Researcher: The target is DnrO protein from Nitrobacteraceae. Its helical site mixes hydrophobic side chains with charged ones, so a binder must cover greasy surface without stranding charges away from water. How does a 90-residue minibinder manage that?

The target sequence is: MPLISLRTLTIAVLGFIMSSPGFAAESHSHSGTSAPVQLQLDHGKKWQTDHALRRGMSEIHTVMEKSLPVIHEKAFTSAQYEAVAEHIQKQIDYVVGNCKLPEEADQQLHLVLEQIIDGVADMKADTGRDRGAEKIVTALGQYREYFEPAGW

The starting binder is: NLTPAEQITERLLAELEALIAQVDRMTDPAAKLEVIKQAVQVLFELMRRNRQDEQYMRRPEVLFYNILANLPKAMREGLYEEYQARKAAN

Predicted structure:
Amino acid sequence: MPLISLRTLTIAVLGFIMSSPGFAAESHSHSGTSAPVQLQLDHGKKWQTDHALRRGMSEIHTVMEKSLPVIHEKAFTSAQYEAVAEHIQKQIDYVVGNCKLPEEADQQLHLVLEQIIDGVADMKADTGRDRGAEKIVTALGQYREYFEPAGW
Amino acid sequence: NLTPAEQITERLLAELEALIAQVDRMTDPAAKLEVIKQAVQVLFELMRRNRQDEQYMRRPEVLFYNILANLPKAMREGLYEEYQARKAAN
């Protein structure tokens, strides 16, 4: 029993994405980063956070702060990367499911979350796991620069 | 007990969660992308049915970010823009 017309939705959605004018050219004026280039302040002020956002981001910061020394010493194992990645993914899920920000702040938070998601994916990959960790650290720094209270 | 509309929503959520779990286990890029396409279709149907119901939109939004995590980077911004447009369209 089909609930959804797969053919109609598939053509419309992925055709749009694949043929979008911004698909390959506009989002990459410079090689290889879909990471946000520019966050914006709220008219010169940092965006306000809520309790859920602070809790989830604080958990991500804590696990990275604990893990980075071992990562920098090249002693972090594949299993440890996967465990940290899963923990961070749970915090992303918590933030997205519980955070209630105004639309403008939410759009800025998306730019931070996209970088964290990208870092999680890299930490789970066969290579480049340490670059994934670096992306997350960078994203946490941007979050703190643009949002307050940060939660740490 | 759930209403008929809530039963459809829960079934679509379960289907979306299953598709994402399948994608998480896949390594063949072409096969993976085909399953992602199916997940996006289910997501957009969930949104069409529920976008004005904040309670029922929180799980679809979480699952949307899980789809993004599995999508090639070059496609993520386009999907995000489409998601936002559908969210705003009512």

Modeller: Every structure and binding effect here is computed, not measured. Each step mutates the template, meaning the best binder so far.

Researcher: Binder N66, in helix 3, grazes target Q89 and D93. Is N66Y expected to enhance or reduce affinity?

Modeller: To reduce it. No reliable pose emerges, but a rigid aromatic ring may suit these polar neighbours poorly.

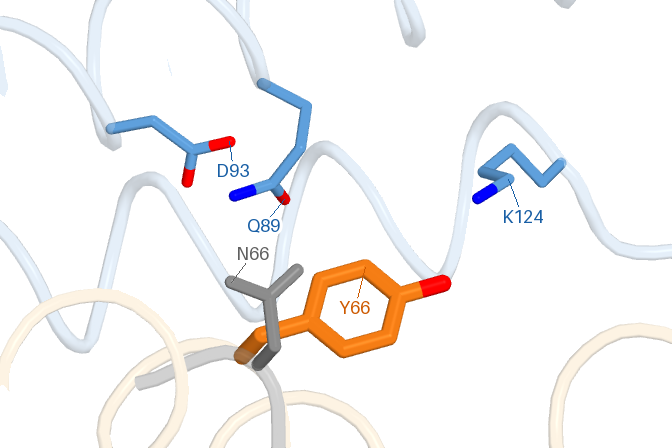
N66Y overlaid on the template's pose near target Q89, D93 and K124, with the old side chain gray, the new one orange and target residues blue. Throughout, dashed lines are the polar contacts of just the one model drawn; a bond that most other predictions lack is treated as absent in the text.

Researcher: Y65 lies against target V96, H110, L113 and I117, and hydrogen-bonds to H110. Is Y65G worth making?

Modeller: Probably not; binding is predicted to fall. The pose is uncertain, but glycine presumably leaves that largely hydrophobic patch uncovered, and it has no side chain to form the hydrogen bond.

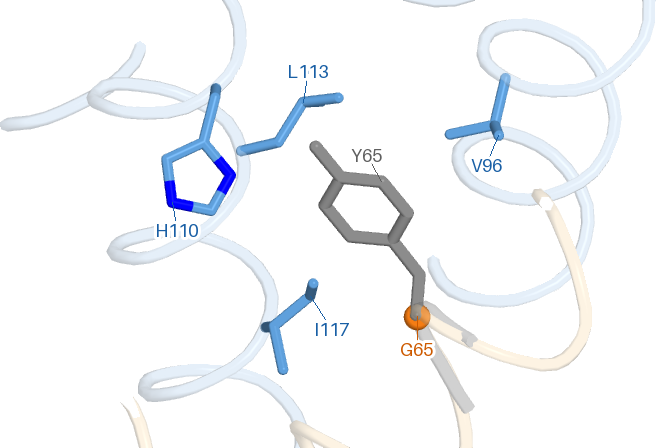
Y65G overlaid on the template's pose, with target V96, H110, L113 and I117.

Researcher: F44 in helix 2 rests on target V13, while A69 in helix 3 brushes target I117. Does F44K+A69I undermine the template?

Modeller: Yes, predicted binding weakens, with no dependable pose. Lysine beside a hydrophobic residue could be costly, but the mutations cannot be judged separately.

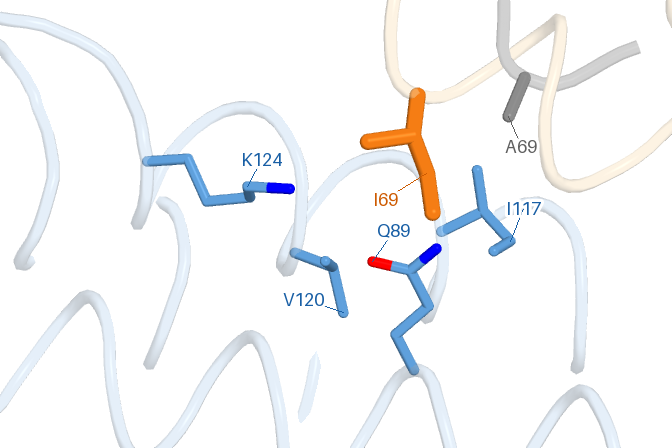
A69I with target Q89, I117, V120 and K124.

Researcher: R76, in helix 4, forms a salt bridge with target D118. Is R76L neutral for binding?

Modeller: No, it is predicted to be detrimental. The binder cannot be placed reliably, though losing the charge pair is a likely cause.

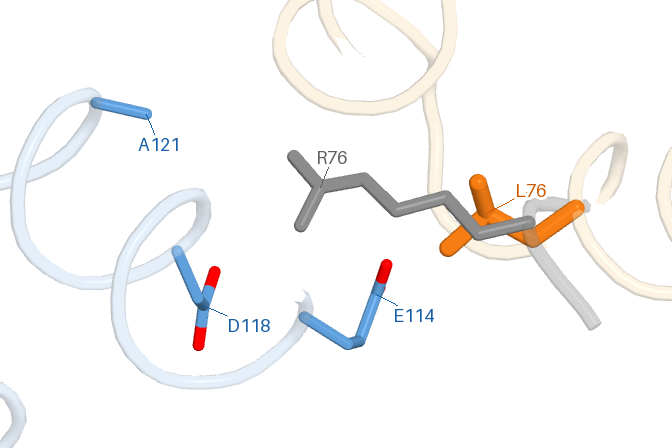
R76L overlaid on the template's pose, with target E114, D118 and A121.

Researcher: V40 in helix 2 skims target V13. K73 in helix 4 pairs with target D118 but sits near the like-charged K135. Should V40L+K73I raise or lower affinity?

Modeller: It is expected to lower it, and the pose is unresolved. Isoleucine cannot keep the salt bridge, although the larger leucine could also contribute.

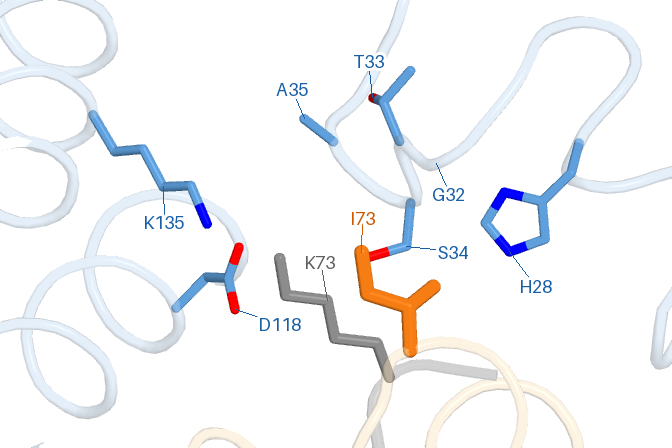
K73I overlaid on the template's pose, with target residues including H28, D118 and K135.

Researcher: K37, in helix 2, leans on target L14. Is K37A worthwhile?

Modeller: Probably, yes. A gain in binding is predicted, so this becomes the template. A37 lightly touches target A12 and V13, and the binder shifts, parting its Q41 from target T10 and its F44 from target V13. Removing a charge from beside this hydrophobic stretch may outweigh those losses.

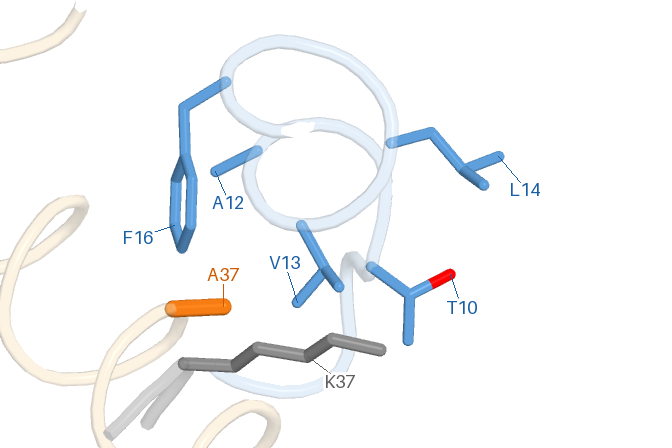
K37A with target T10, A12, V13, L14 and F16.

Researcher: R76 now lies against target E114 while bridging to D118. Does R76A undermine that template?

Modeller: Yes, severely, in the prediction. There is no trustworthy pose, but alanine offers neither arginine's reach nor its charge, which probably matter beside these acids.

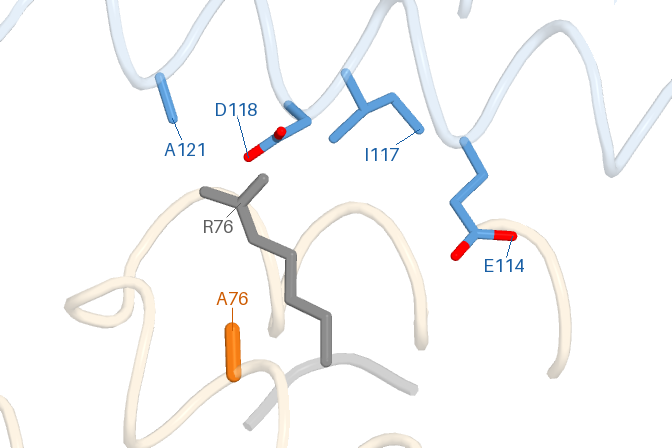
R76A with target E114, I117, D118 and A121.

Researcher: V42 in helix 2 has no lasting target contact, and K73 presses against target D118, keeping its salt bridge. Is V42Q+K73Y neutral?

Modeller: No, it is predicted to be very detrimental, with no settled pose. Losing the lysine's charge may hurt, or glutamine may disturb the binder's own packing.

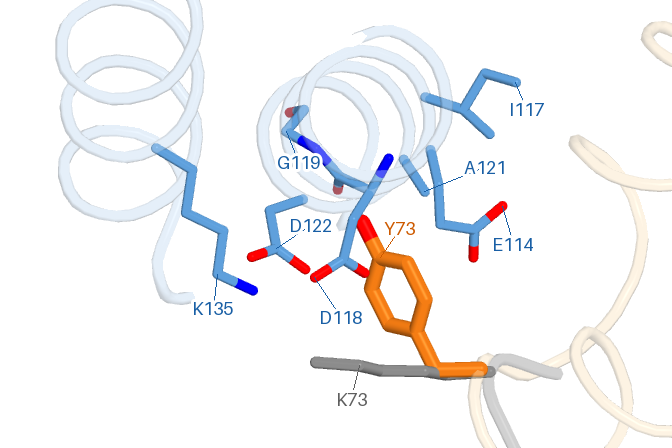
K73Y overlaid on the template's pose, with target residues including E114, D118 and K135.

Researcher: R11 in helix 1 now makes no steady target contact, while R76 meets target E114 and D118. Is R11W+R76N expected to enhance or reduce affinity?

Modeller: To reduce it greatly. The geometry is uncertain. The earlier R76 results point to the missing salt bridge, though tryptophan's share is unknown.

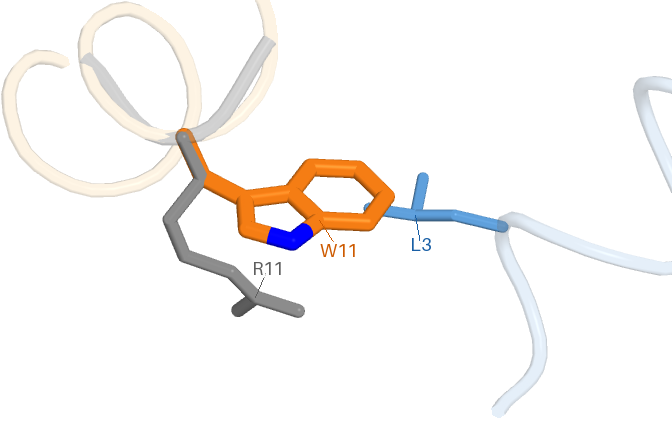
R11W overlaid on the template's pose, with target L3.

Researcher: Neither L12 in helix 1 nor L33 in helix 2 consistently touches the target. Is L12F+L33V worth it?

Modeller: Probably not; predicted binding drops. In a shifted pose, binder V33, M75 and E82 meet target L14, I17 and F16, respectively. These added contacts do not explain the decline.

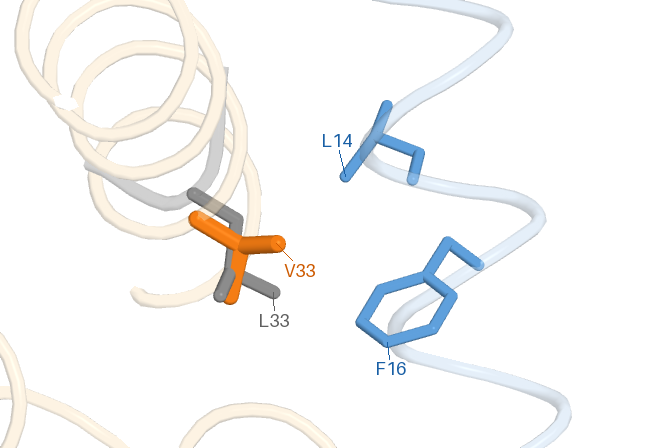
L33V with target L14 and F16.

Researcher: E61, in helix 3, rests against target V96, close to the similarly negative D106. Does E61G undermine the template?

Modeller: Yes, modelled binding falls sharply, and no clear pose remains. Lost packing and glycine's tendency to loosen helices may outweigh any relief from repulsion.

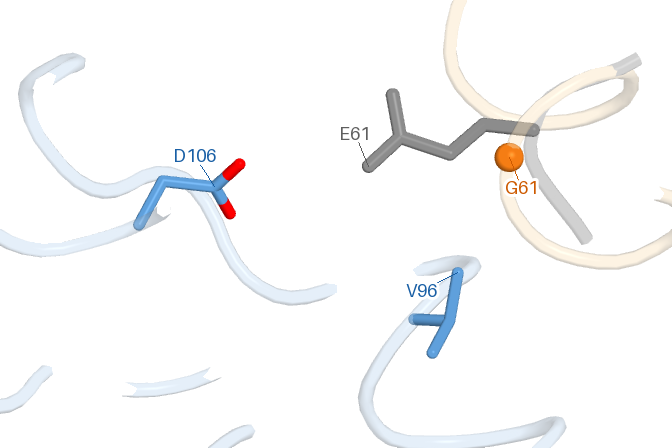
E61G with target V96 and D106.

Researcher: Q41 in helix 2 just reaches target R7 and I11, and E77 in helix 4 has no regular target partner. Is Q41M+E77W neutral?

Modeller: No, it is computed to be strongly detrimental. Both mutations replace polar side chains with hydrophobic ones, but without a reliable pose the cause stays open.

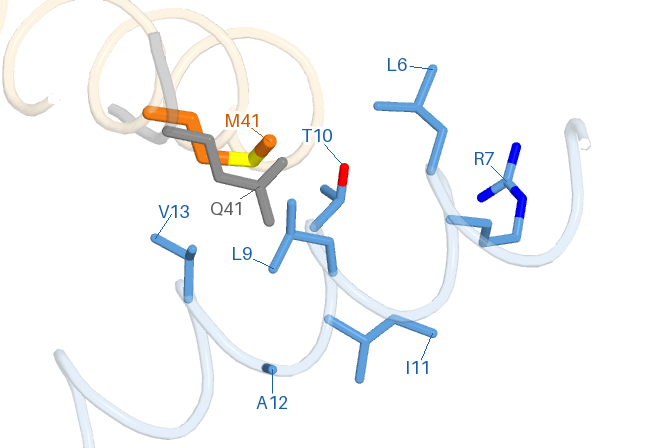
Q41M with target residues including L6, R7, T10 and I11.

Researcher: A37 grazes target A12 and V13, and Y80 in helix 4 sits against target H110. Should A37I+Y80N enhance or reduce affinity?

Modeller: Neither is expected, so the template stays. I37 packs against target V13, and N80 hydrogen-bonds to target E114. The binder shifts, gaining contacts along helix 3 but losing the salt bridge from its K73 to target D118. Gains and losses may cancel.

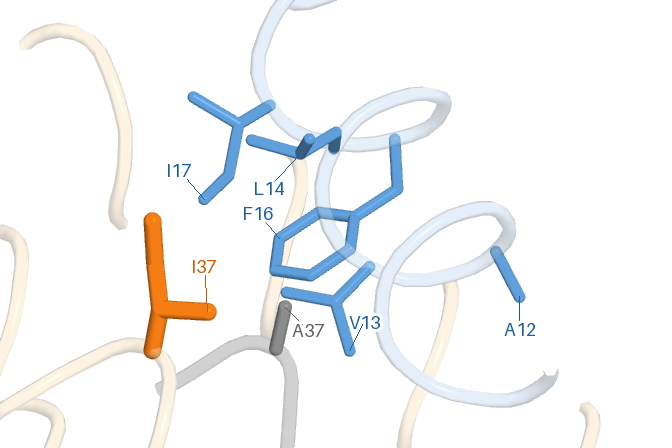
A37I with target A12, V13, L14, F16 and I17.

Researcher: M47 in helix 2 and D53 in a loop both lack steady target contacts. Is M47V+D53N worth making?

Modeller: Probably, yes. A large gain in binding is predicted, and both join the template. The pose shifts, yet neither new residue engages the target, so direct contacts do not explain it. Altered internal packing or the removal of a negative charge might act indirectly.

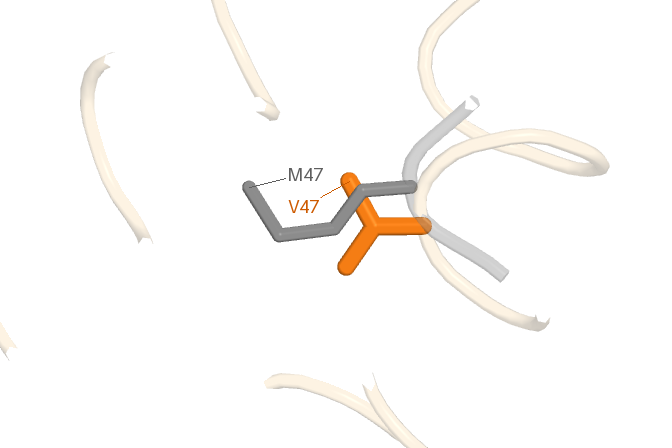
M47V, with no target residue near enough to draw.

Researcher: N66 now hydrogen-bonds to target D93, and A69 brushes target Q89 and I117. Does N66R+A69V undermine what the template does well?

Modeller: No, it is predicted to build on it, and both carry forward. R66 lies against target Q89 and forms a salt bridge with D93, while V69 packs against target I117. Binder R58, L68 and M75 also gain contacts with target G97, I117 and L14, respectively. Charge pairing and fuller hydrophobic coverage plausibly help, but neither mutation can take the credit alone.

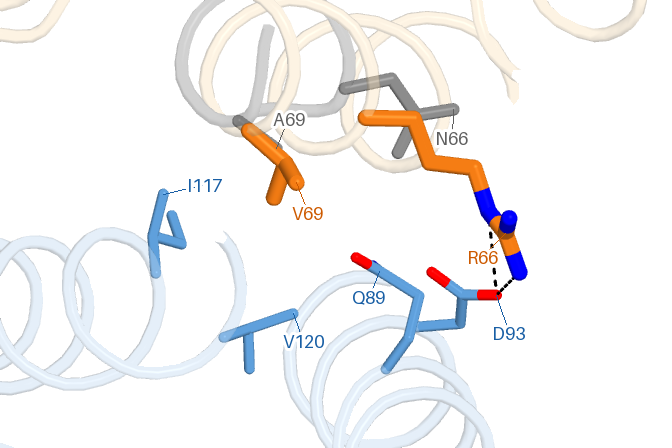
N66R+A69V with target Q89, D93, I117 and V120.

Researcher: R76 now bridges to target E114 and D118 and touches I117. Is R76W neutral?

Modeller: No, a large loss of binding is predicted. W76 packs against those same residues, but the salt bridges disappear, the pose shifts and binder L68 leaves target I117. Bulk apparently cannot replace positive charge here.

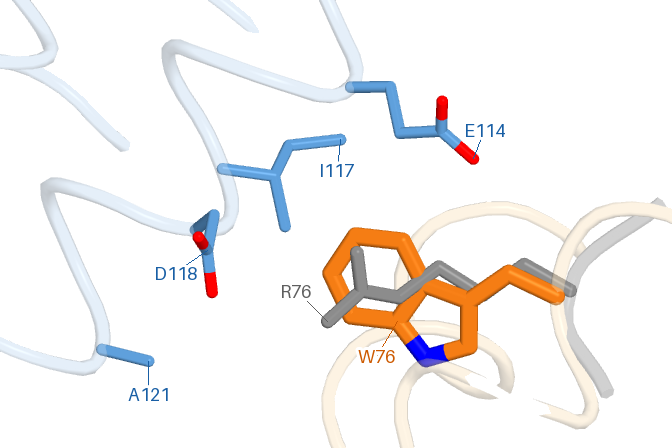
R76W with target E114, I117, D118 and A121.

Researcher: Which design ranks best overall?

Modeller: The one carrying K37A+M47V+D53N+N66R+A69V. It is predicted to bind far better than the start, with a confidently modelled interface.

Its sequence is: NLTPAEQITERLLAELEALIAQVDRMTDPAAKLEVIAQAVQVLFELVRRNRQNEQYMRRPEVLFYRILVNLPKAMREGLYEEYQARKAAN

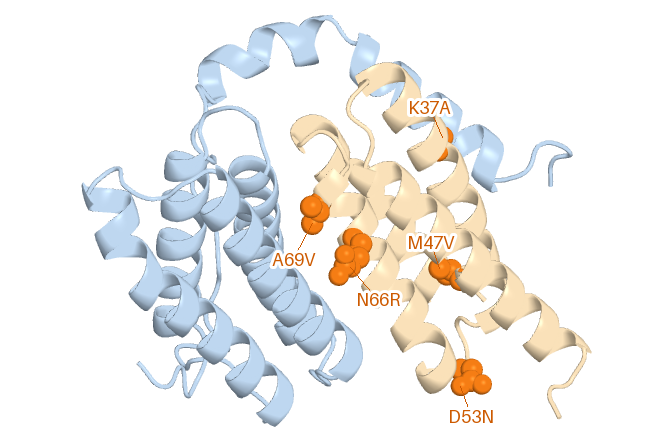
The final complex, with the target pale blue, the binder pale orange and side chains that differ from the start as orange spheres.

Researcher: What does this target want from a binder?

Modeller: The predictions favor a hydrophobic centre flanked by charge pairs, presented by binder helices 3 and 4. Aromatic Y65 covers target V96, H110, L113 and I117, supported by the binder's aliphatic V62, L68 and V69. Binder R58 hydrogen-bonds to the backbone of target C99, binder M75 covers target L14 and M18, and binder Y80 meets target H110.

Around that centre, they favor arginine at binder position 76, facing target E114 and D118, and arginine at 66, facing target D93, though the latter is seen only together with V69. Binder K73 also pairs with target D118, with less certain importance. Farther out, they favor an uncharged residue at binder position 37, and V47 together with N53.

They disfavor glycine at binder positions 61 or 65, tyrosine at 66, and uncharged replacements for R76. Extra contacts alone do not ensure better predicted binding.